# Mutating a minibinder against a Novosphingobium RidA family protein

The binder covered a surface made largely of loops on its target, a RidA family protein from Novosphingobium. Prolines, aromatic rings and exposed backbone lay there among a few charged side chains.

Target sequence: MSKVQRFYSDSLPYPRGHYSHASIAGGLMFVSGQLPFDREGKPVGPGFVEQTEAVLANLMTVIESAGATREDIVKVTVFIAGIEHWPEFDKVYAATMGDVRPARSVVPVPELHYGFLVELEAVVAVPG

Starting binder, 67 residues: SEAEADRIVAERMIRYLRKFAEVSVYREEVEAVVDELQALFDAGEYDALFDLVMERFDPQIDPIPKN

Modelled complex:
């Protein structure tokens, strides 16, 4: 019970489902899957690039809420709805991450929640 | 256009939610909401459609109906 801390960003809507924005244990923050909703809760789309930019921006919002930066990202796991999106993903991701090179998995899937094309989650090092 | 972009996104959401309803323990509740979404879609009211989705379902995960 006390070994895991639930984390909620003030910059994102409070989750109504059975999840937190992130969970923290052992100096690591496990960020819930990010979908391409903007800050007003409106879905971004329909294009893959704009959705990828949205999920990365949402990730950075959660990270910054915890007092961390992209340099603290340990691993990113990305789900894309269709392998054909891989080159565009790689380009947008590299532009966002710059010189930071976290561990990474990119997994093609048949479909994602609400018909979105991209979802991602991350593990982030956070100060104790 | 922005309206055409919204139409494509809304269509994807409705298609996903209809498939989800077929396997959901909340089938009847989800189908009722999807029928409301379809009416908004047919009327071209996409912003209202998105608002209803976020009001009735959780935005980040499961389309579990909310009271």
């Amino acid at each position: 019970m006390s070994k895991v801390q639930r984390f909620y960003s003030d910059s994102l809507p409070y989750p109504r489902g059975h999840y937190s924005h992130a969970s923290i244990a052992g100096g690591l923050m496990f960020v819930s899957g990010q979908l391409p909703f903007d800050r007003e809760g409106k879905p971004v789309g329909p294009g893959f690039v704009e959705q990828t930019e949205a999920v990365l921006a949402n990730l950075m919002t959660v990270i910054e809420s915890a007092g961390a930066t992209r340099e603290d990202i340990v691993k990113v796991t990305v789900f894309i709805a269709g392998i054909e999106h891989w080159p565009e993903f790689d380009k947008v991701y590299a532009a966002t991450m710059g010189d930071v090179r976290p561990a990474r998995s990119v997994v093609p899937v048949p479909e994602l929640h609400y018909g979105f094309l991209v979802e991602l989650e991350a593990v982030v090092a956070v100060p104790g | 256009s922005e309206a055409e972009a919204d139409r494509i996104v809304a269509e994807r959401m409705i298609r996903y939610l209809r498939k989800f309803a077929e396997v959901s323990v909340y089938r009847e509740e989800v189908e009722a909401v999807v029928d409301e979404l379809q009416a908004l879609f047919d009327a071209g009211e996409y912003d209202a459609l998105f608002d209803l989705v976020m009001e009735r379902f959780d935005p980040q995960i499961d389309p579990i109906p909310k009271n």

Residues below belong to the binder unless marked as the target's. Helix 1 ran from target P46 and P43 toward target H113 and Y114. Helix 3 covered target F37 and K42, and the following loop reached target R16, G17 and Y19.

All structures and effects on binding were computed, so they are plausible estimates rather than measurements. Each round mutated the baseline, meaning the best design so far.

## Round 1: A5L, D6Y, D58S

I judged A5L, D6Y and D58S a losing combination for predicted binding. L5 still touched target P46, but Y6 lost the salt bridge to target K42. D58 had hydrogen-bonded to target R16, G17, Y19 and Y114, whereas the shorter serine only grazed target R16. Either loss could have mattered, and the baseline stayed.

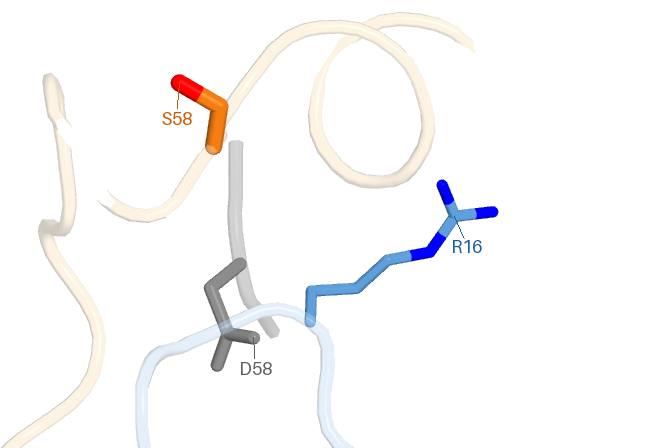
D58S is shown near target R16 with the old binder laid onto the new pose, the old side chain gray, the new one orange and the target blue. In every panel, a dashed line is a polar contact in that particular model; the text counts only contacts that most of the models share.

## Round 2: M13L, L17R, M54F

Modeling suggested that, with M13L, L17R and M54F, the binder lost much of its affinity. The original side chains had formed a hydrophobic patch against target F37, P43, Y114 and F116. The variant could not be placed reliably, so its contacts offered no explanation, and it was dropped.

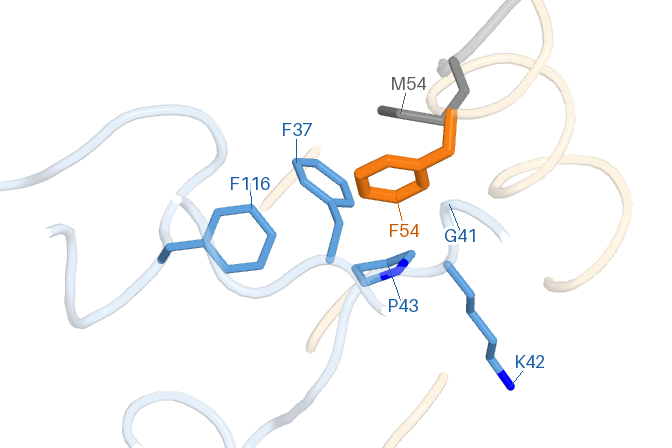
M54F is shown near target F37, P43 and F116, with the variant laid onto the earlier design's pose.

## Round 3: F50D, D58T

The F50D, D58T variant was predicted to bind worse and was set aside. F50 had rested against target K42 and P43, while aspartate reached only the proline. T58 kept a backbone hydrogen bond to target Y114 but lost the side-chain bonds. M13 and M54 also left target F37, so the cost may have been spread over several sites.

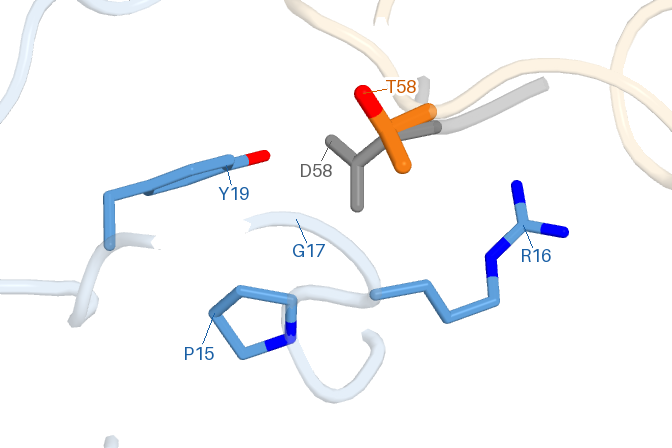
D58T is shown with target P15, R16, G17 and Y19.

## Round 4: V9I, P63M

V9I with P63M was expected to leave the binder about as able to bind. Isoleucine covered target P43, G45 and P46 as valine had, suggesting room for a slightly larger aliphatic group. P63 had only brushed target Y114, and methionine found no lasting partner. The baseline did not change.

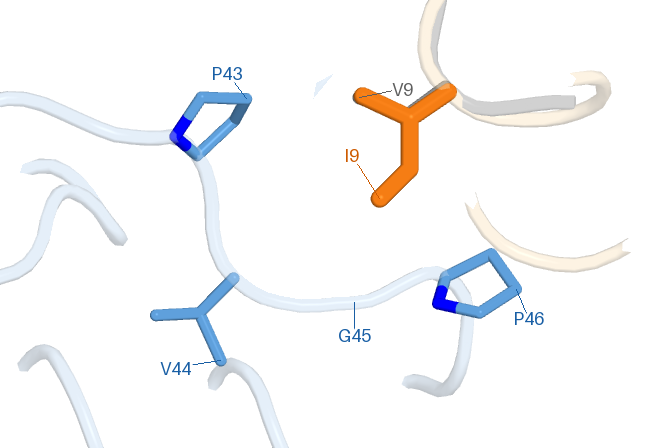
V9I is shown beside target P43, V44, G45 and P46.

## Round 5: V9H, K19R, I61N

The model said V9H, K19R and I61N greatly weakened the interface. H9 added hydrogen bonds to the backbone of target V44 and G45, and R19 preserved the salt bridge to target E111. N61 traded packing on target G17 and Y19 for a backbone bond to target H113, while M13 left target F37. The new polar contacts apparently did not make up for the disruption, and none of the mutations was kept.

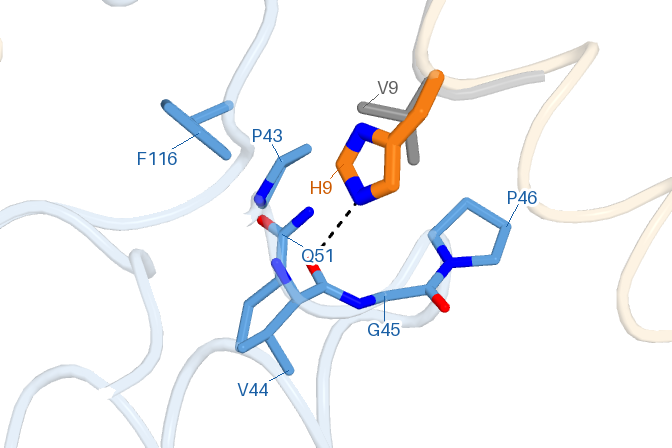
V9H is shown among target P43, V44, G45, P46 and F116.

## Round 6: M13Y, Q60L, D62L

I counted M13Y, Q60L and D62L as a heavy loss for predicted binding, so the baseline held. Y13 kept target P43 and Y114 but lost target F37 and F116, perhaps because a rigid ring fitted less well than flexible methionine. L60 gained hydrophobic contacts but gave up the hydrogen bond to the backbone of target G33. Position 62 remained peripheral.

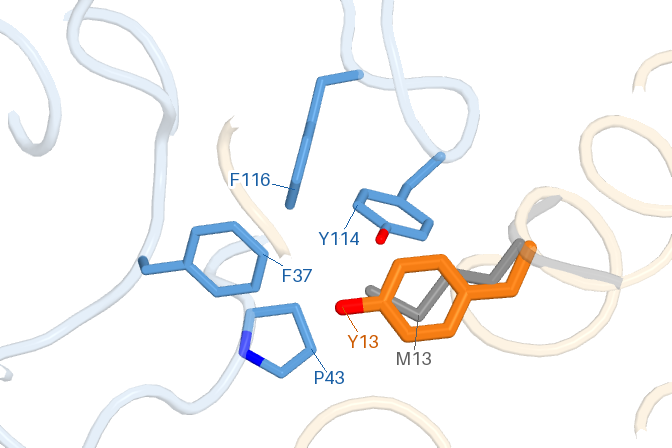
M13Y is shown with target F37, P43, Y114 and F116.

## Round 7: Y16W, D62E

Modeling suggested that, upon Y16W and D62E, the binder gained affinity. Y16, on helix 1, had hydrogen-bonded to target H113. Tryptophan bonded instead to the backbone of target L112 and spread its larger ring across target L112, H113 and Y114. In the loop, D62 had scarcely met the target, whereas the longer glutamate reached target G17 and bonded to the backbone of target H18. Either could have helped, and both entered the baseline.

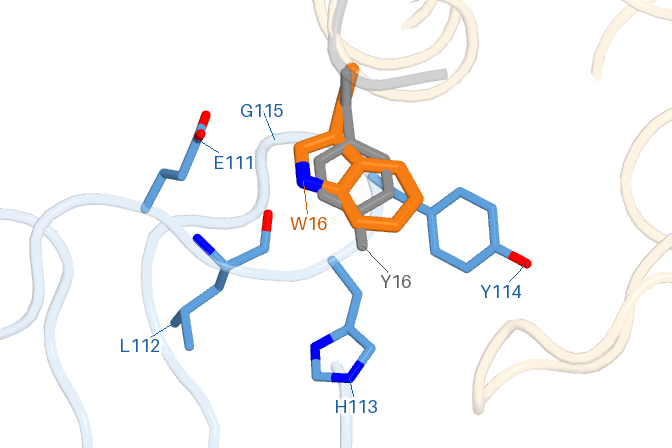
Y16W is shown against target L112, H113 and Y114.

## Round 8: E55K, F57I, I61M

The E55K, F57I, I61M variant bound worse in the model and was discarded. The backbones of E55 and M54 had both hydrogen-bonded to target R16, and both bonds disappeared, possibly loosening the end of helix 3. Position 57 remained marginal, while position 61 shifted from target H113 to target Y114.

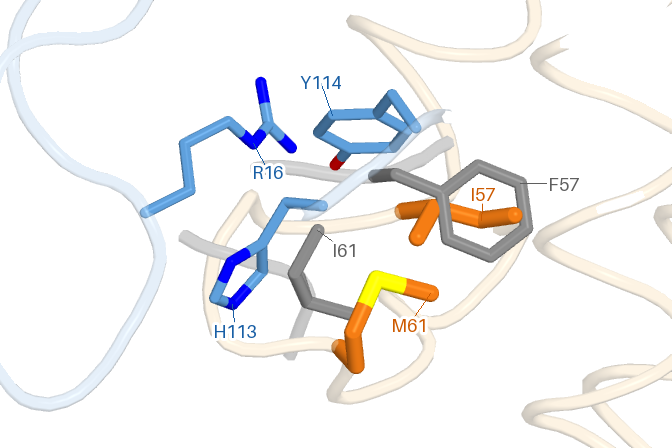
I61M and F57I are shown with target R16, H113 and Y114.

## Round 9: R12Q, D58L, P59I

R12Q, D58L and P59I were expected to leave the binder less able to bind. The shorter Q12 lost arginine's hydrogen bond to the backbone of target P46. L58 gave up the bond to target Y19 and settled against target F37 and Y114, while position 59 moved from target F37 to target P13. The loop's new backbone bonds apparently did not compensate, and the baseline stood.

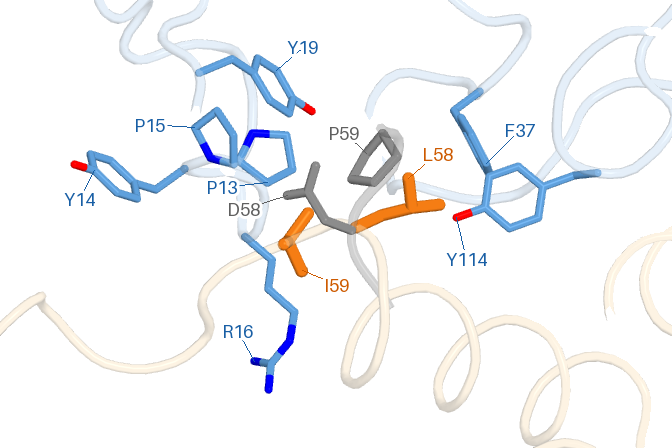
D58L and P59I are shown near target P13, R16, Y19, F37 and Y114.

## Round 10: A5E, I61G

I called A5E with I61G neutral for predicted binding. E5 leaned on target P46, which alanine had only skimmed in this baseline. G61 replaced packing against target H113 with a backbone hydrogen bond to it, suggesting that the isoleucine side chain was dispensable. The variant was not adopted.

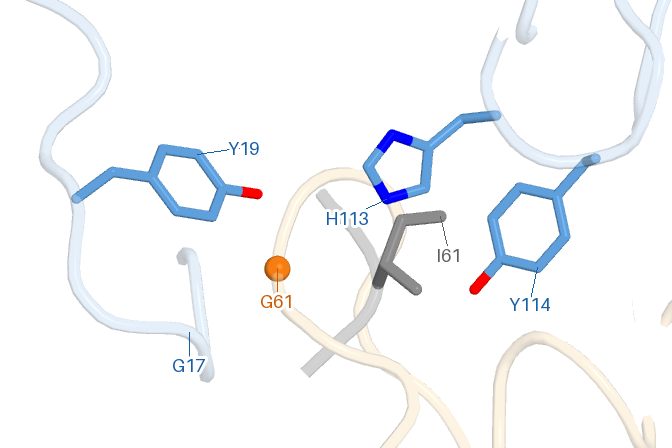
I61G is shown with target G17, Y19, H113 and Y114.

## Round 11: D6N, P59K, I61G

The model said D6N, P59K and I61G strengthened the interface, and all three joined the baseline. N6 lost the salt bridge to target K42, and K59 lay against target F37 as proline had. The backbones of Q60 and G61 gained hydrogen bonds to target H113 and Y114, respectively, although D58 lost its bonds to target R16 and Y19, and M13 left target F37. Removing proline and adding glycine may have let the loop settle differently, but no mutation could be credited alone.

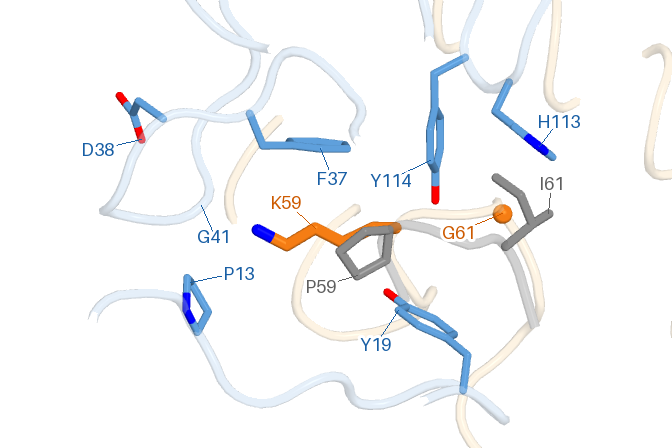
P59K and I61G are shown near target F37, H113 and Y114.

## Round 12: E2Y, K59M

Modeling suggested that E2Y and K59M cost the binder affinity, and neither was retained. E2 had hardly touched target K42, and tyrosine made no stable contact. M59 met target F37 just as lysine had. Apart from a lost backbone bond between E55 and target R16, the contacts explained little.

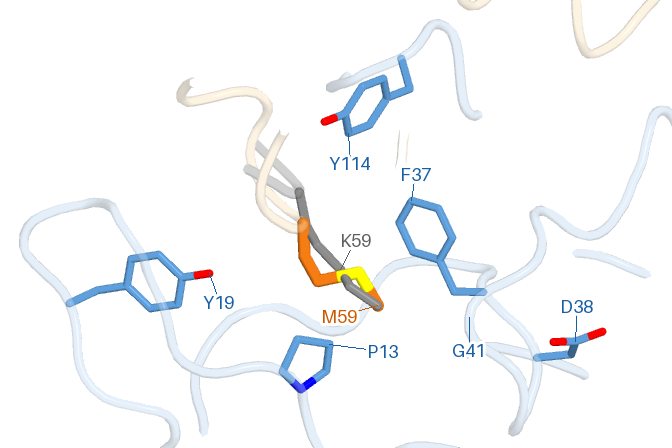
K59M is shown with target F37, D38 and G41.

## Round 13: L17K, F50N

The L17K, F50N variant was predicted to bind far worse and was dropped. L17 had sat against target Y114, which lysine barely reached, and N50 lost the ring's contact with target K42. The bond from G61 to target Y114 also vanished. Making two hydrophobic positions polar probably undermined the packing of both contacting helices.

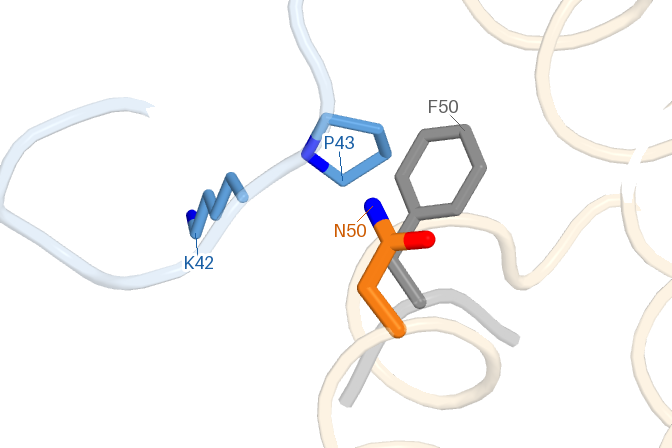
F50N is shown beside target K42 and P43.

## Round 14: N6E, V9T, K59D

N6E, V9T and K59D were expected to reduce the binder's ability to bind. E6 found no steady partner, and the more polar T9 kept target P43 but lost target G45 and P46. D59 left target F37 for a salt bridge to target R16 and hydrogen bonds to target R16 and Y19. The lost packing may have outweighed these additions, and the baseline remained.

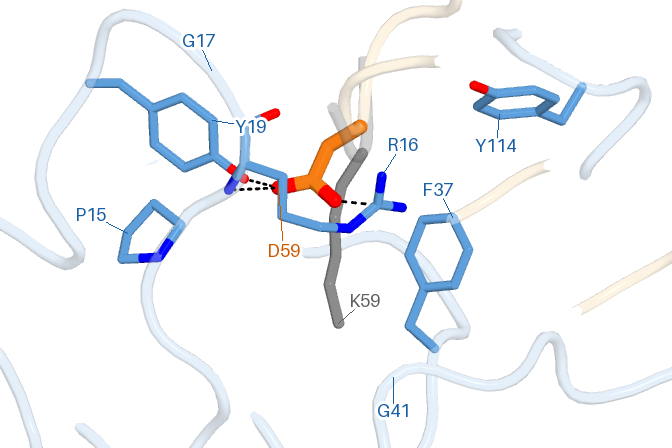
K59D is shown among target R16, Y19 and F37.

## Round 15: W16V, D58W, G61M

According to the model, W16V, D58W and G61M weakened the interface severely. Valine, lacking the indole ring and its NH, lost the bond to target L112 and the packing on target H113. The bulky W58 lay against target P13 and F37, and the backbone bonds from positions 60 and 61 to target H113 and Y114 disappeared. Helix and loop both seemed to lose their hold on that segment, and nothing was carried forward.

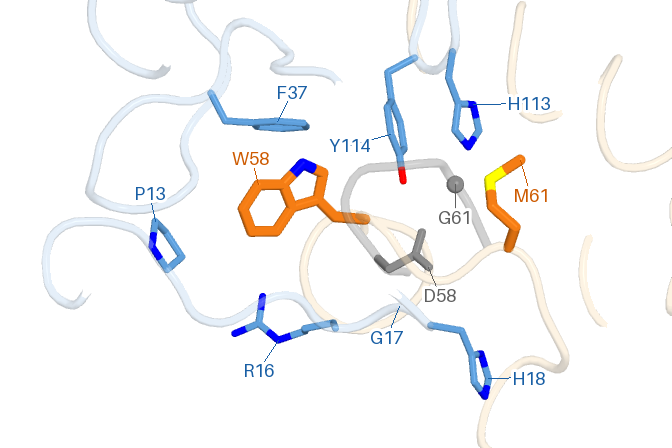
D58W and G61M are shown with target P13, F37, H113 and Y114.

## Round 16: F50L, I64T

I rated F50L with I64T a large loss for predicted binding, leaving the baseline in place. T64 kept contact with target R16 and added a hydrogen bond. L50 touched target P43 but no longer target K42. Hydrophobicity alone may be insufficient here, since a broad ring can cover a lysine's aliphatic stem, though F50L was not tested alone.

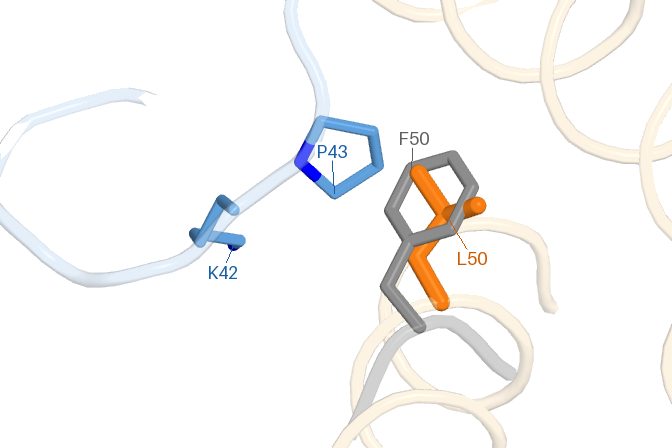
F50L is shown next to target K42 and P43.

## Round 17: F50I, M54H, F57I

Modeling suggested that, upon F50I, M54H and F57I, affinity fell sharply. I50 also failed to cover target K42. H54 gained hydrogen bonds to target R16 and G41 but gave up target F37, as did K59. I57 engaged target R16 and Y114. The added contacts apparently could not replace the lost packing, and the variant was rejected.

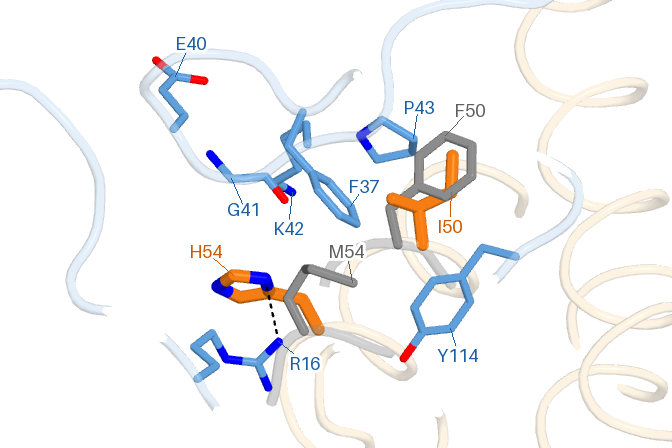
M54H and F50I are shown with target R16, F37, G41, K42 and P43.

## The final design and what the target favors

The best design came from round 11 and carried D6N, Y16W, P59K, I61G and D62E. Its predicted binding was far better than that of the starting binder, and its interface was modeled with confidence.

Final sequence: SEAEANRIVAERMIRWLRKFAEVSVYREEVEAVVDELQALFDAGEYDALFDLVMERFDKQGEPIPKN

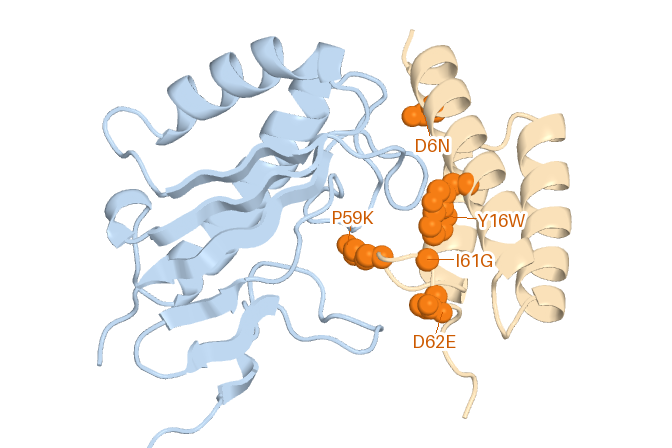
The whole final complex is shown with the target pale blue, the binder pale orange and the side chains that differ from the start as orange spheres.

The predictions favored hydrophobic coverage of the target's loops: valine or isoleucine at position 9 over target P43, G45 and P46, then M13, L17 and V53 against target Y114, and M54 on target F37. Phenylalanine seemed especially suited to position 50, where every replacement lost contact with target K42 and belonged to a poorer variant. Because mutations always came in groups, these preferences remain inferences.

Around target L112 to Y114, the predictions favored a large aromatic hydrogen-bond donor, W16, together with a loop carrying K59, G61 and E62 that offered backbone bonds from positions 60 and 61. R12 bonded to the backbone of target P46, while K19 and D47 paired with target E111 and K42, respectively. Every variant replacing D58 fared worse, although its side-chain bonds were absent from the final design.

The predictions argued against making the hydrophobic positions polar, shrinking the rings at positions 16 and 50, or giving up helix packing in exchange for extra hydrogen bonds.